Side-chain swaps in a minibinder against a Bro-N domain-containing protein

The target is a Bro-N domain-containing protein from Bacteroidota.

Target sequence: MFIHYLTGRKLSTPKQSRVWFTAKQIATPALKKVIRQNRNKLEMEIAGILLTIADGKEVEEVKFCVGDVQDWLNKKGFRNHDTTAIRRILQNVWNLKPAANSNSYNQYKIGLDGTIYENTQKGRYFNMSMKAIEKINDS

Starting binder: NIMSGMSKEEQRKYLQERLRRLMARAMYLMEMLRNTPRSNRYKRALTRPRLAIVMGSIRKVRAELRAL

Modelled complex:
């Protein structure tokens, strides 16, 4: 957490503005390519975490909210994210739709030692199958 | 815990079915590695740890079966 804050001081304080601020600062195609490469890294990091949870818990699908994804990324030390970037990946890149209503779901939490814990949580969760996640990794 | 309150025979059947599913998942991942070209380093780098997790679970289930 603190490492991301200190690293982010070069750009701006708010995480969302750091991402968009960098995109607006970059006038050249080469710099825009670097920003797109960082989003690809975030997308693949999320996919890798989901696959790890599915294999470790021996399940075929994972339910989650954006907050869960943030927690997972933070626990792995991947600080270059914000809720807007995550939501864009889930809804616009992966074409996922959240549940129509807030309902209970099996939430996964990752401990400091890498252990995957389960919790009952309520929210408009996304649901992603292992096979759909694998298609994302086929690029 | 799903095994709480099970008889030893129920535990054996539960572990045998879990082992069957884990072995199928391991075979699936091994086939995925076989079919993934070496140039797709990212997919291979993600798939190898997945197989390791599943193989570890297989070893644990086999040990639990031997202990019954």
């Amino acid at each position: 957490m603190f490492i991301h804050y200190l690293t982010g001081r070069k750009l701006s304080t708010p995480k969302q503005s750091r991402v968009w601020f960098t995109a607006k600062q970059i006038a050249t195609p080469a710099l825009k390519k670097v920003i797109r490469q960082n989003r690809n890294k975030l997308e693949m990091e999320i996919a890798g975490i989901l696959l790890t949870i599915a294999d470790g818990k021996e399940v075929e699908e994972v339910k989650f909210c954006v907050g869960d994804v943030q927690d997972w990324l933070n626990k792995k030390g991947f600080r270059n994210h914000d809720t807007t970037a995550i939501r864009r990946i889930l809804q616009n890149v992966w074409n996922l739709k959240p549940a129509a209503n807030s309902n209970s779901y099996n939430q996964y939490k990752i401990g400091l030692d890498g252990t995957i814990y389960e919790n009952t949580q309520k929210g408009r969760y996304f649901n992603m199958s292992m096979k759909a996640i694998e298609k994302i990794n086929d690029s | 815990n799903i095994m709480s309150g099970m008889s030893k025979e129920e535990q054996r059947k539960y572990l045998q079915e879990r082992l069957r599913r884990l072995m199928a998942r391991a075979m699936y991942l091994m086939e995925m590695l076989r079919n993934t070209p070496r140039s797709n380093r990212y997919k291979r780098a993600l798939t190898r740890p997945r197989l390791a997790i599943v193989m570890g679970s297989i070893r644990k289930v086999r040990a639990e079966l031997r202990a019954l």

All structures and binding effects here come from computation, not from measurement.

1. The first mutant is p.Tyr28Arg, in the binder's first helix, where the tyrosine lies against the target's Glu134 and hydrogen-bonds to it. With this swap, the binder is predicted to hold the target far less firmly. No reliable pose emerges, so the arginine's contacts are unknown. Arginine can pair with glutamate, but in this sequence its charge apparently cannot replace what the ring provides.

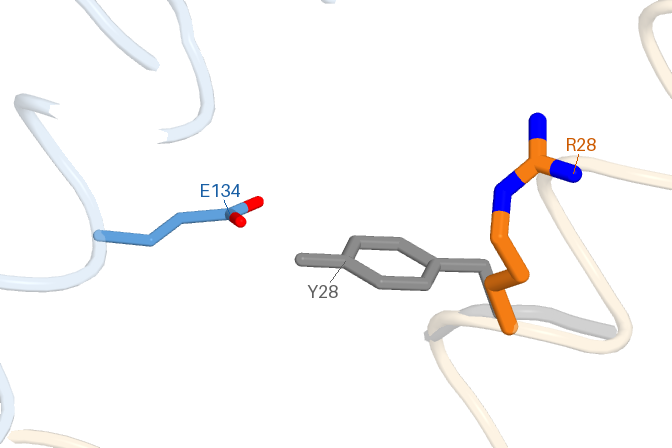
The p.Tyr28Arg mutant laid onto the earlier pose, with the old side chain in gray, the new one in orange and target Glu134 in blue. These views use one predicted model apiece and draw its polar contacts as dashes; only those that persist from model to model count as bonds in the text.

2. In p.Arg25Val, the helix 1 arginine being replaced forms salt bridges with target Asp55 and Glu60, rests on Glu58 and hydrogen-bonds to the Val59 backbone. The predicted affinity falls far short of the starting design's. The mutant cannot be placed with confidence. A short, nonpolar valine presumably lacks both the reach and the charge for this acidic patch.

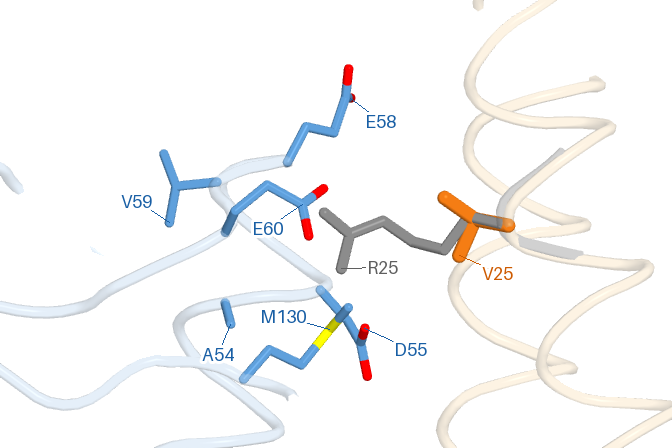
The p.Arg25Val mutant on the earlier pose, with target residues including Asp55, Glu58, Val59 and Glu60.

3. The swap p.Met32Ile changes a helix 1 methionine that leans on target Glu134. In the model, it seems unfavorable to binding. Ile32 makes no lasting target contact, and binder Arg25 loses its packing on Glu58 and its bond to the Val59 backbone. The shorter, branched side chain may fail to follow methionine's path to the target, unsettling contacts further along the helix.

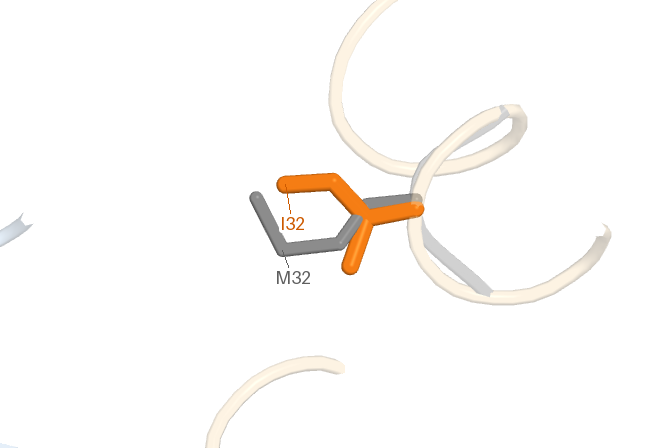
Close-up of p.Met32Ile, with the old binder laid onto the new pose and no target residue near enough to draw.

4. Over in helix 2, p.Tyr42Val replaces a tyrosine that covers target Met44 and hydrogen-bonds to its backbone. Introducing it lowers the binder's predicted affinity. There is no dependable pose to inspect, but a reasonable guess is that valine, although hydrophobic, is too small to cover the methionine.

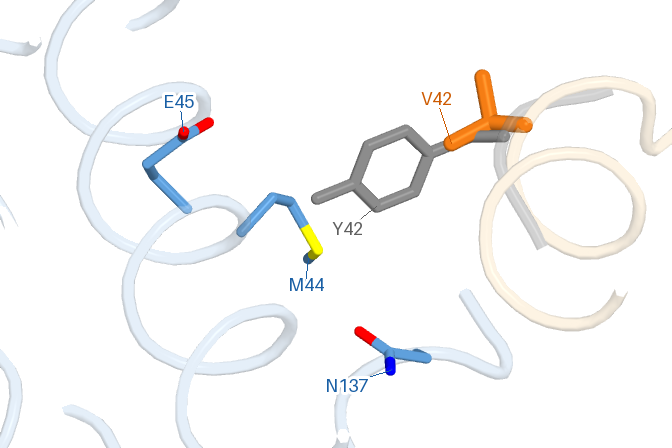
The p.Tyr42Val mutant on the earlier pose, with target Met44, Glu45 and Asn137.

5. The mutant p.Val54Leu lengthens a helix 2 side chain that sits against target Asp55. With leucine here, the binder is expected to grip the target much less firmly. Its placement becomes uncertain. The space beside Asp55 may suit only a compact residue, and crowding there could disturb the salt bridges that binder Arg25 and Arg50 make with that aspartate.

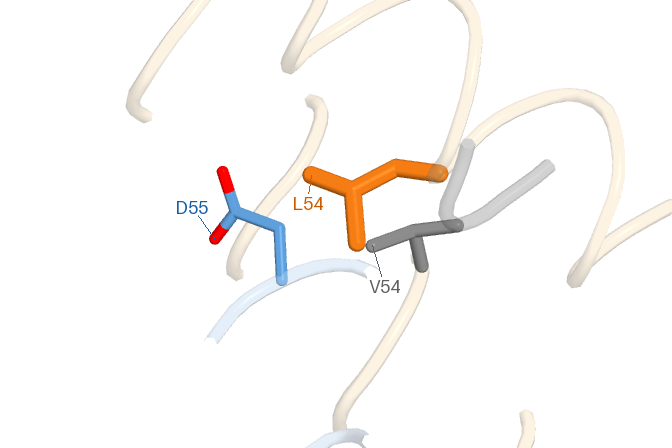
Close-up of p.Val54Leu with target Asp55.

6. Next, p.Arg25Asn puts a neutral amide in place of the arginine that engages target Asp55, Glu58, Val59 and Glu60. The computed affinity trails that of the starting design by a wide margin. The model settles on no convincing complex. Asparagine can donate hydrogen bonds, so polarity alone appears insufficient, and the site probably needs length, positive charge or both.

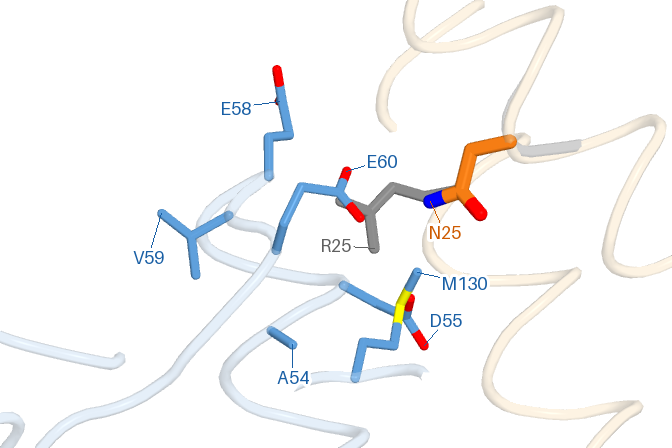
The p.Arg25Asn mutant on the earlier pose, with target residues including Asp55, Glu58, Val59 and Glu60.

7. With p.Met32His, an imidazole ring replaces the helix 1 methionine lying on target Glu134. The prediction makes this swap look strongly unfavorable to binding. The pose is too uncertain to assign contacts. Histidine could in principle hydrogen-bond to a glutamate, but like isoleucine it lacks methionine's slender, flexible chain, which may be what fits here.

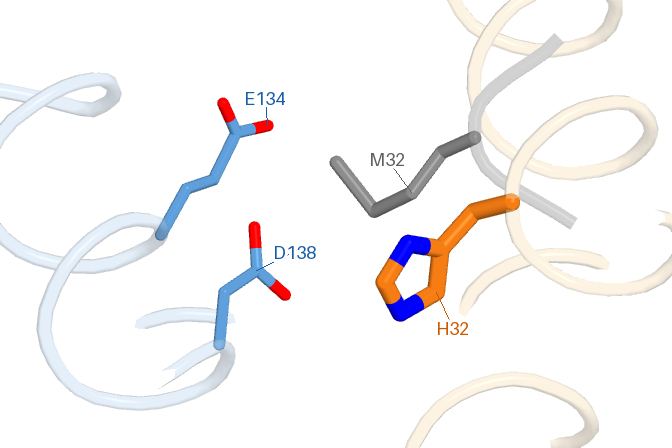
Close-up of p.Met32His with target Glu134 and Asp138.

8. The swap p.Leu22His alters a helix 1 leucine that rests against target Glu58. Introducing it sharply lowers the modelled affinity, and no trustworthy binding arrangement is found. A glutamate has a nonpolar stretch before its charged tip, and leucine plausibly fits against that stretch better than a polar ring does. The starting sequence remains the best design so far.

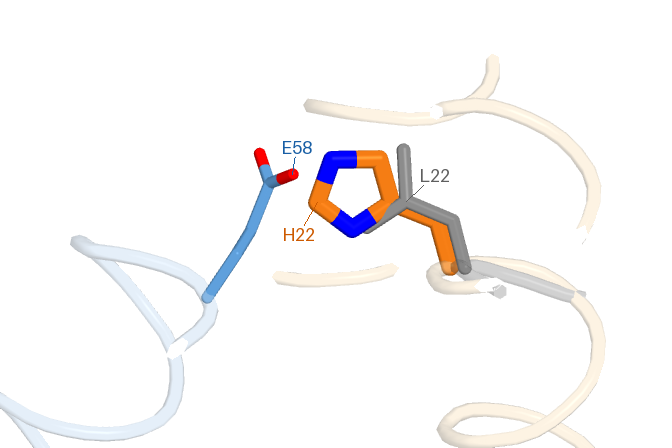
The p.Leu22His mutant on the earlier pose, with target Glu58.

9. In p.Leu29Ile, a helix 1 leucine with no persistent target contact becomes its isomer. With this swap, the binder is predicted to hold the target far more firmly. Ile29 only grazes target Asp55, but contacts appear elsewhere. The binder's loop residue Asn40 hydrogen-bonds to the backbone of target Asn137, binder Lys43 lies against that same asparagine, and binder Leu46 meets target Ala47. Moving the side-chain branch may adjust how the helices sit on the target. The swap is carried forward.

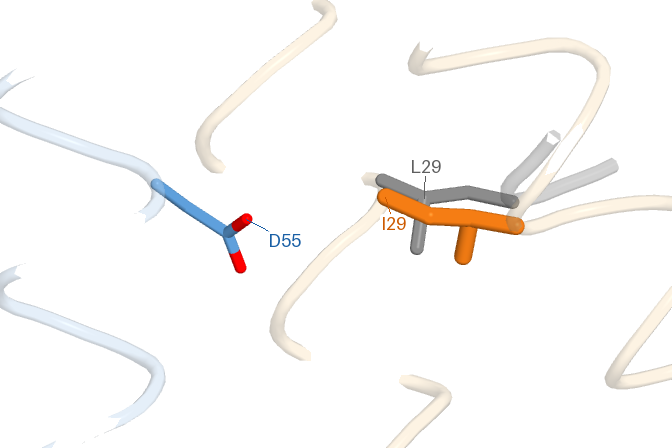
Close-up of p.Leu29Ile with target Asp55.

10. On the Ile29 background, p.Tyr42His replaces the helix 2 tyrosine resting on target Met44. The predicted affinity lags far behind that of the best design so far. His42 still touches Met44, but binder Arg25 and Asn40 lose their bonds to the backbones of target Val59 and Asn137, and binder Met32 leaves Glu134. A smaller, more polar ring may anchor this end poorly and loosen the rest.

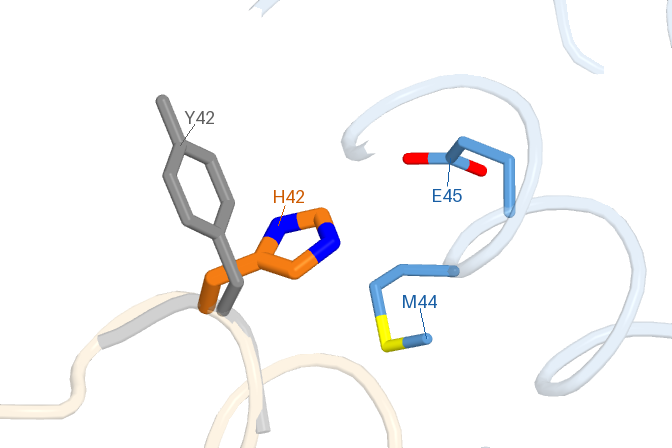
Close-up of p.Tyr42His, with the old binder laid onto the new pose, showing target Met44 and Glu45.

11. The mutant p.Leu22Asn puts a small amide where the helix 1 leucine meets target Glu58. Placed in the best design so far, it seems highly unfavorable to predicted binding. Asn22 hydrogen-bonds to Glu58 in place of the packing, while binder Asn40 loses its bond to the target's Asn137 backbone. Together with the histidine result, this suggests that nonpolar contact is worth more here than a hydrogen bond that must compete with water.

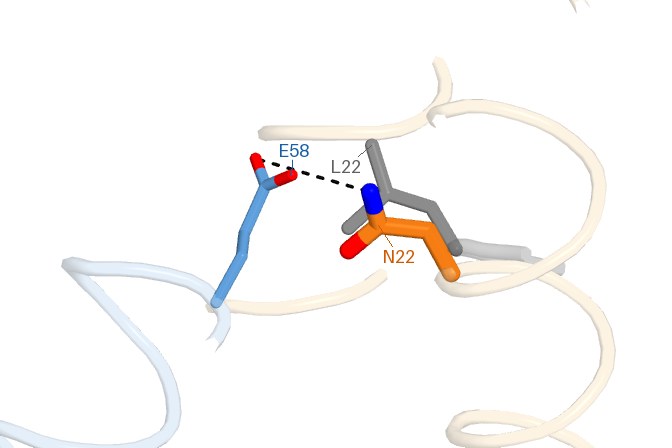
Close-up of p.Leu22Asn with target Glu58.

12. Now p.Tyr28Arg is tried beside Ile29, again removing a tyrosine that lies on target Glu134 and hydrogen-bonds to it. Introducing it raises the predicted affinity. Arg28 gives up those contacts and only brushes target Glu60, so direct contacts do not explain the gain. Extra positive charge near an acidic surface may help once Ile29 has seated the binder and made the ring dispensable. Only position 29 distinguishes this mutant from the first, so the effect depends on that neighbor. Both swaps are carried forward.

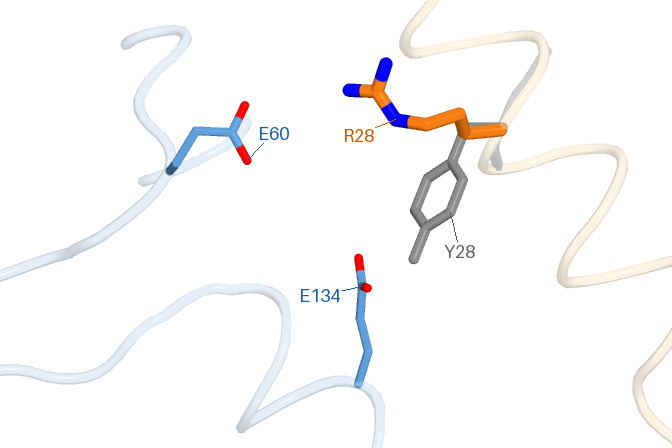
Close-up of p.Tyr28Arg with target Glu60 and Glu134.

13. The swap p.Val54Lys brings a positive charge to the helix 2 position that abuts target Asp55. With it, the modelled binder holds the target far less firmly. Lys54 lies against Asp55, forms a salt bridge with it and bonds to its backbone, but the pose shifts. Binder Tyr42 gains a hydrogen bond to target Glu45, while binder Asn40 and Lys43 lose their bonds to the target backbone and Leu46 leaves target Ala47. As with leucine, the likely trouble is excess size.

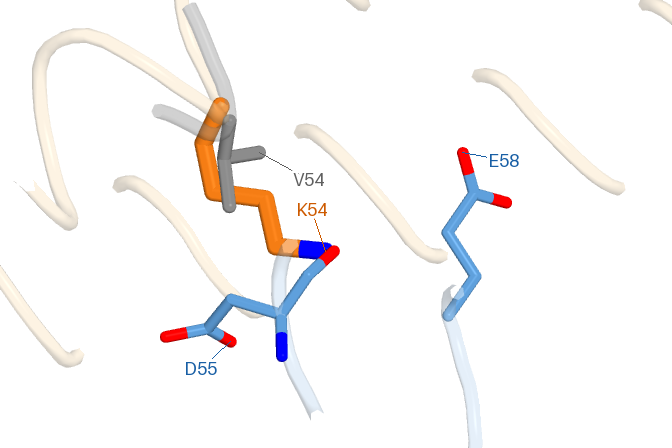
Close-up of p.Val54Lys with target Asp55 and Glu58.

14. In p.Leu46Tyr, an aromatic ring replaces the helix 2 leucine nestled against target Met44 and Ala47. The computed affinity is far below that of the best design so far. Tyr46 touches target Met44, Gly48 and Leu51 but not Ala47, and binder Arg50 loses contact with target Met130. The bulkier ring may prop the binder away from the target helix.

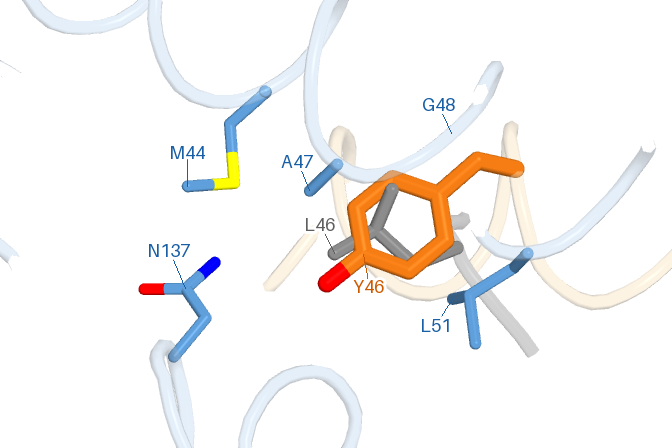
Close-up of p.Leu46Tyr with target Met44, Ala47, Gly48, Leu51 and Asn137.

15. The mutant p.Tyr42Phe removes the hydroxyl from a tyrosine that now contacts target Met44 and Asn137. This seems largely inconsequential for predicted binding. Phe42 keeps Met44 but not Asn137, and binder Leu46 picks up target Leu51. The hydroxyl appears dispensable as long as a large hydrophobic surface still covers the methionine. The best design so far keeps its tyrosine.

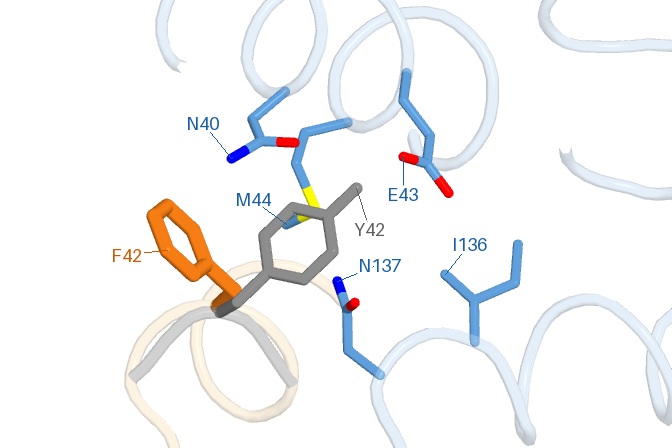
Close-up of p.Tyr42Phe with target residues including Met44, Ile136 and Asn137.

16. With p.Ile53Gln, a polar side chain replaces the helix 2 isoleucine that lies across target Thr52 and Asp55. Introducing it greatly lowers the expected affinity. Gln53 touches target Gly56 instead, and binder Arg25 gains packing against Asp55. Those contacts apparently cannot make up for the close fit of a branched hydrocarbon against the target helix.

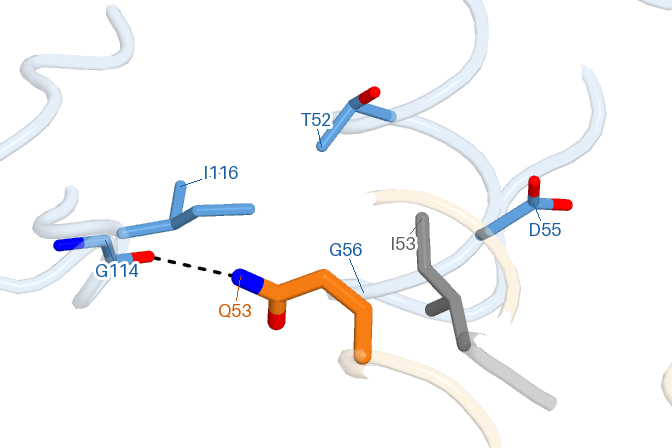
Close-up of p.Ile53Gln with target residues including Thr52, Asp55 and Gly56.

17. The swap p.Tyr42Met trades the ring resting on target Met44 and Asn137 for a flexible thioether chain. With it, the binder is predicted to hold the target about as firmly. Met42 retains only the Met44 contact. Since phenylalanine is also tolerated while valine and histidine are not, reach and hydrophobicity probably matter more than aromaticity. The swap is not adopted.

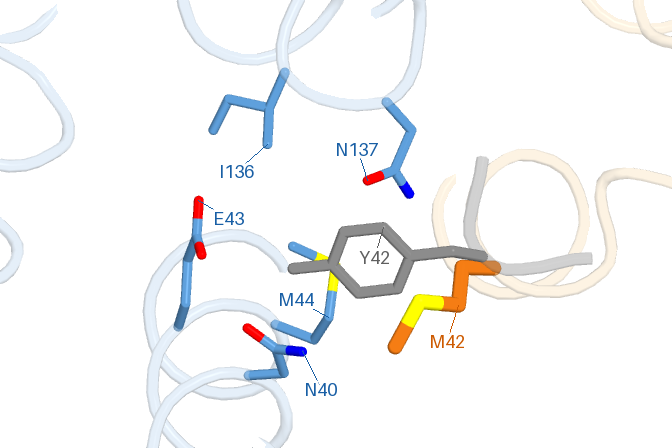
Close-up of p.Tyr42Met with target residues including Met44, Ile136 and Asn137.

18. In p.Arg25Ala, a methyl group replaces the helix 1 arginine, which now forms salt bridges with target Asp55 and Glu60, bonds to the Ala54 and Val59 backbones, and lies against Glu58 and Met130. The predicted affinity badly trails that of the best design so far, and no credible pose remains. Alanine, like valine and asparagine, presumably cannot span this network, and the binder's nearby Arg28 does not appear to stand in.

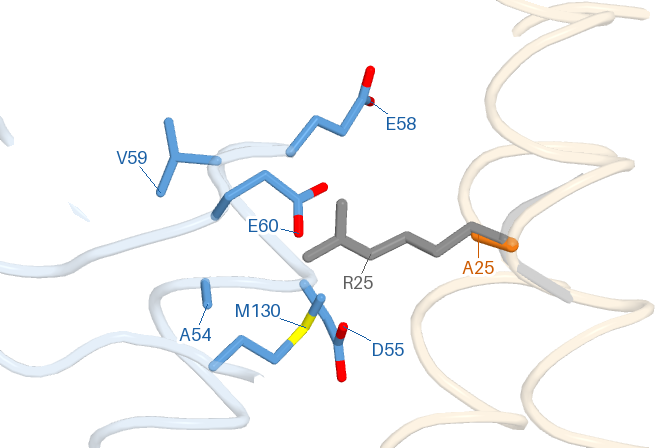
The p.Arg25Ala mutant on the earlier pose, with target Ala54, Asp55, Glu58, Val59, Glu60 and Met130.

The best design overall is p.Tyr28Arg/p.Leu29Ile. It is predicted to bind far better than the starting design, and its interface is modelled with confidence.

Final binder: NIMSGMSKEEQRKYLQERLRRLMARAMRIMEMLRNTPRSNRYKRALTRPRLAIVMGSIRKVRAELRAL

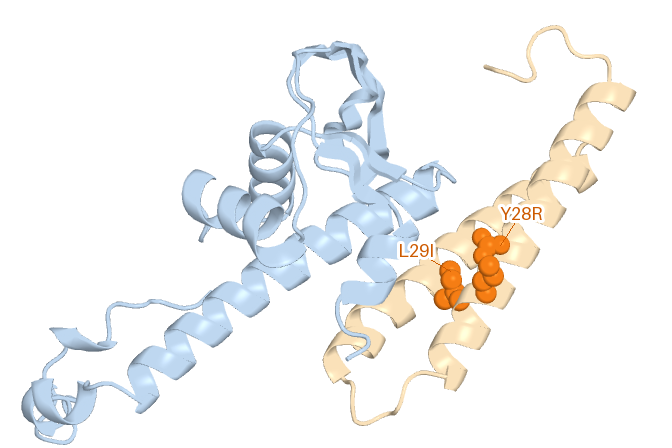
The whole final complex, with the target in pale blue, the binder in pale orange and the p.Tyr28Arg/p.Leu29Ile side chains as orange spheres.

For this target, the predictions favor long, positive side chains reaching into the acidic surface. Binder Arg25 is the clearest case, joining target Asp55 and Glu60 to nearby backbone groups, and every replacement tried is very costly. Binder Arg18, Lys43 and Arg50 also form salt bridges, with target Glu58, Asp138, and both Asp55 and Glu134 respectively, although no mutant tests them.

Around those charges, the predictions favor closely fitted nonpolar side chains, even opposite acidic residues. On the binder, that means leucine at 22, flexible methionine at 32, leucine at 46, isoleucine at 53 and compact valine at 54. Position 42 needs a sizeable hydrophobic group over target Met44, and tyrosine, phenylalanine and methionine serve about equally. Ile29 improves predicted binding with little direct contact, and Arg28 helps only in the design that already has Ile29.

The swaps to avoid, by these predictions, are those that shorten and neutralize Arg25, put polar groups at 22 or 53, put a branch or ring at 32, make 42 small or more polar, or add bulk at 46 or 54. A new hydrogen bond or salt bridge is a poor trade here when it costs packing or pulls the rest of the binder out of place.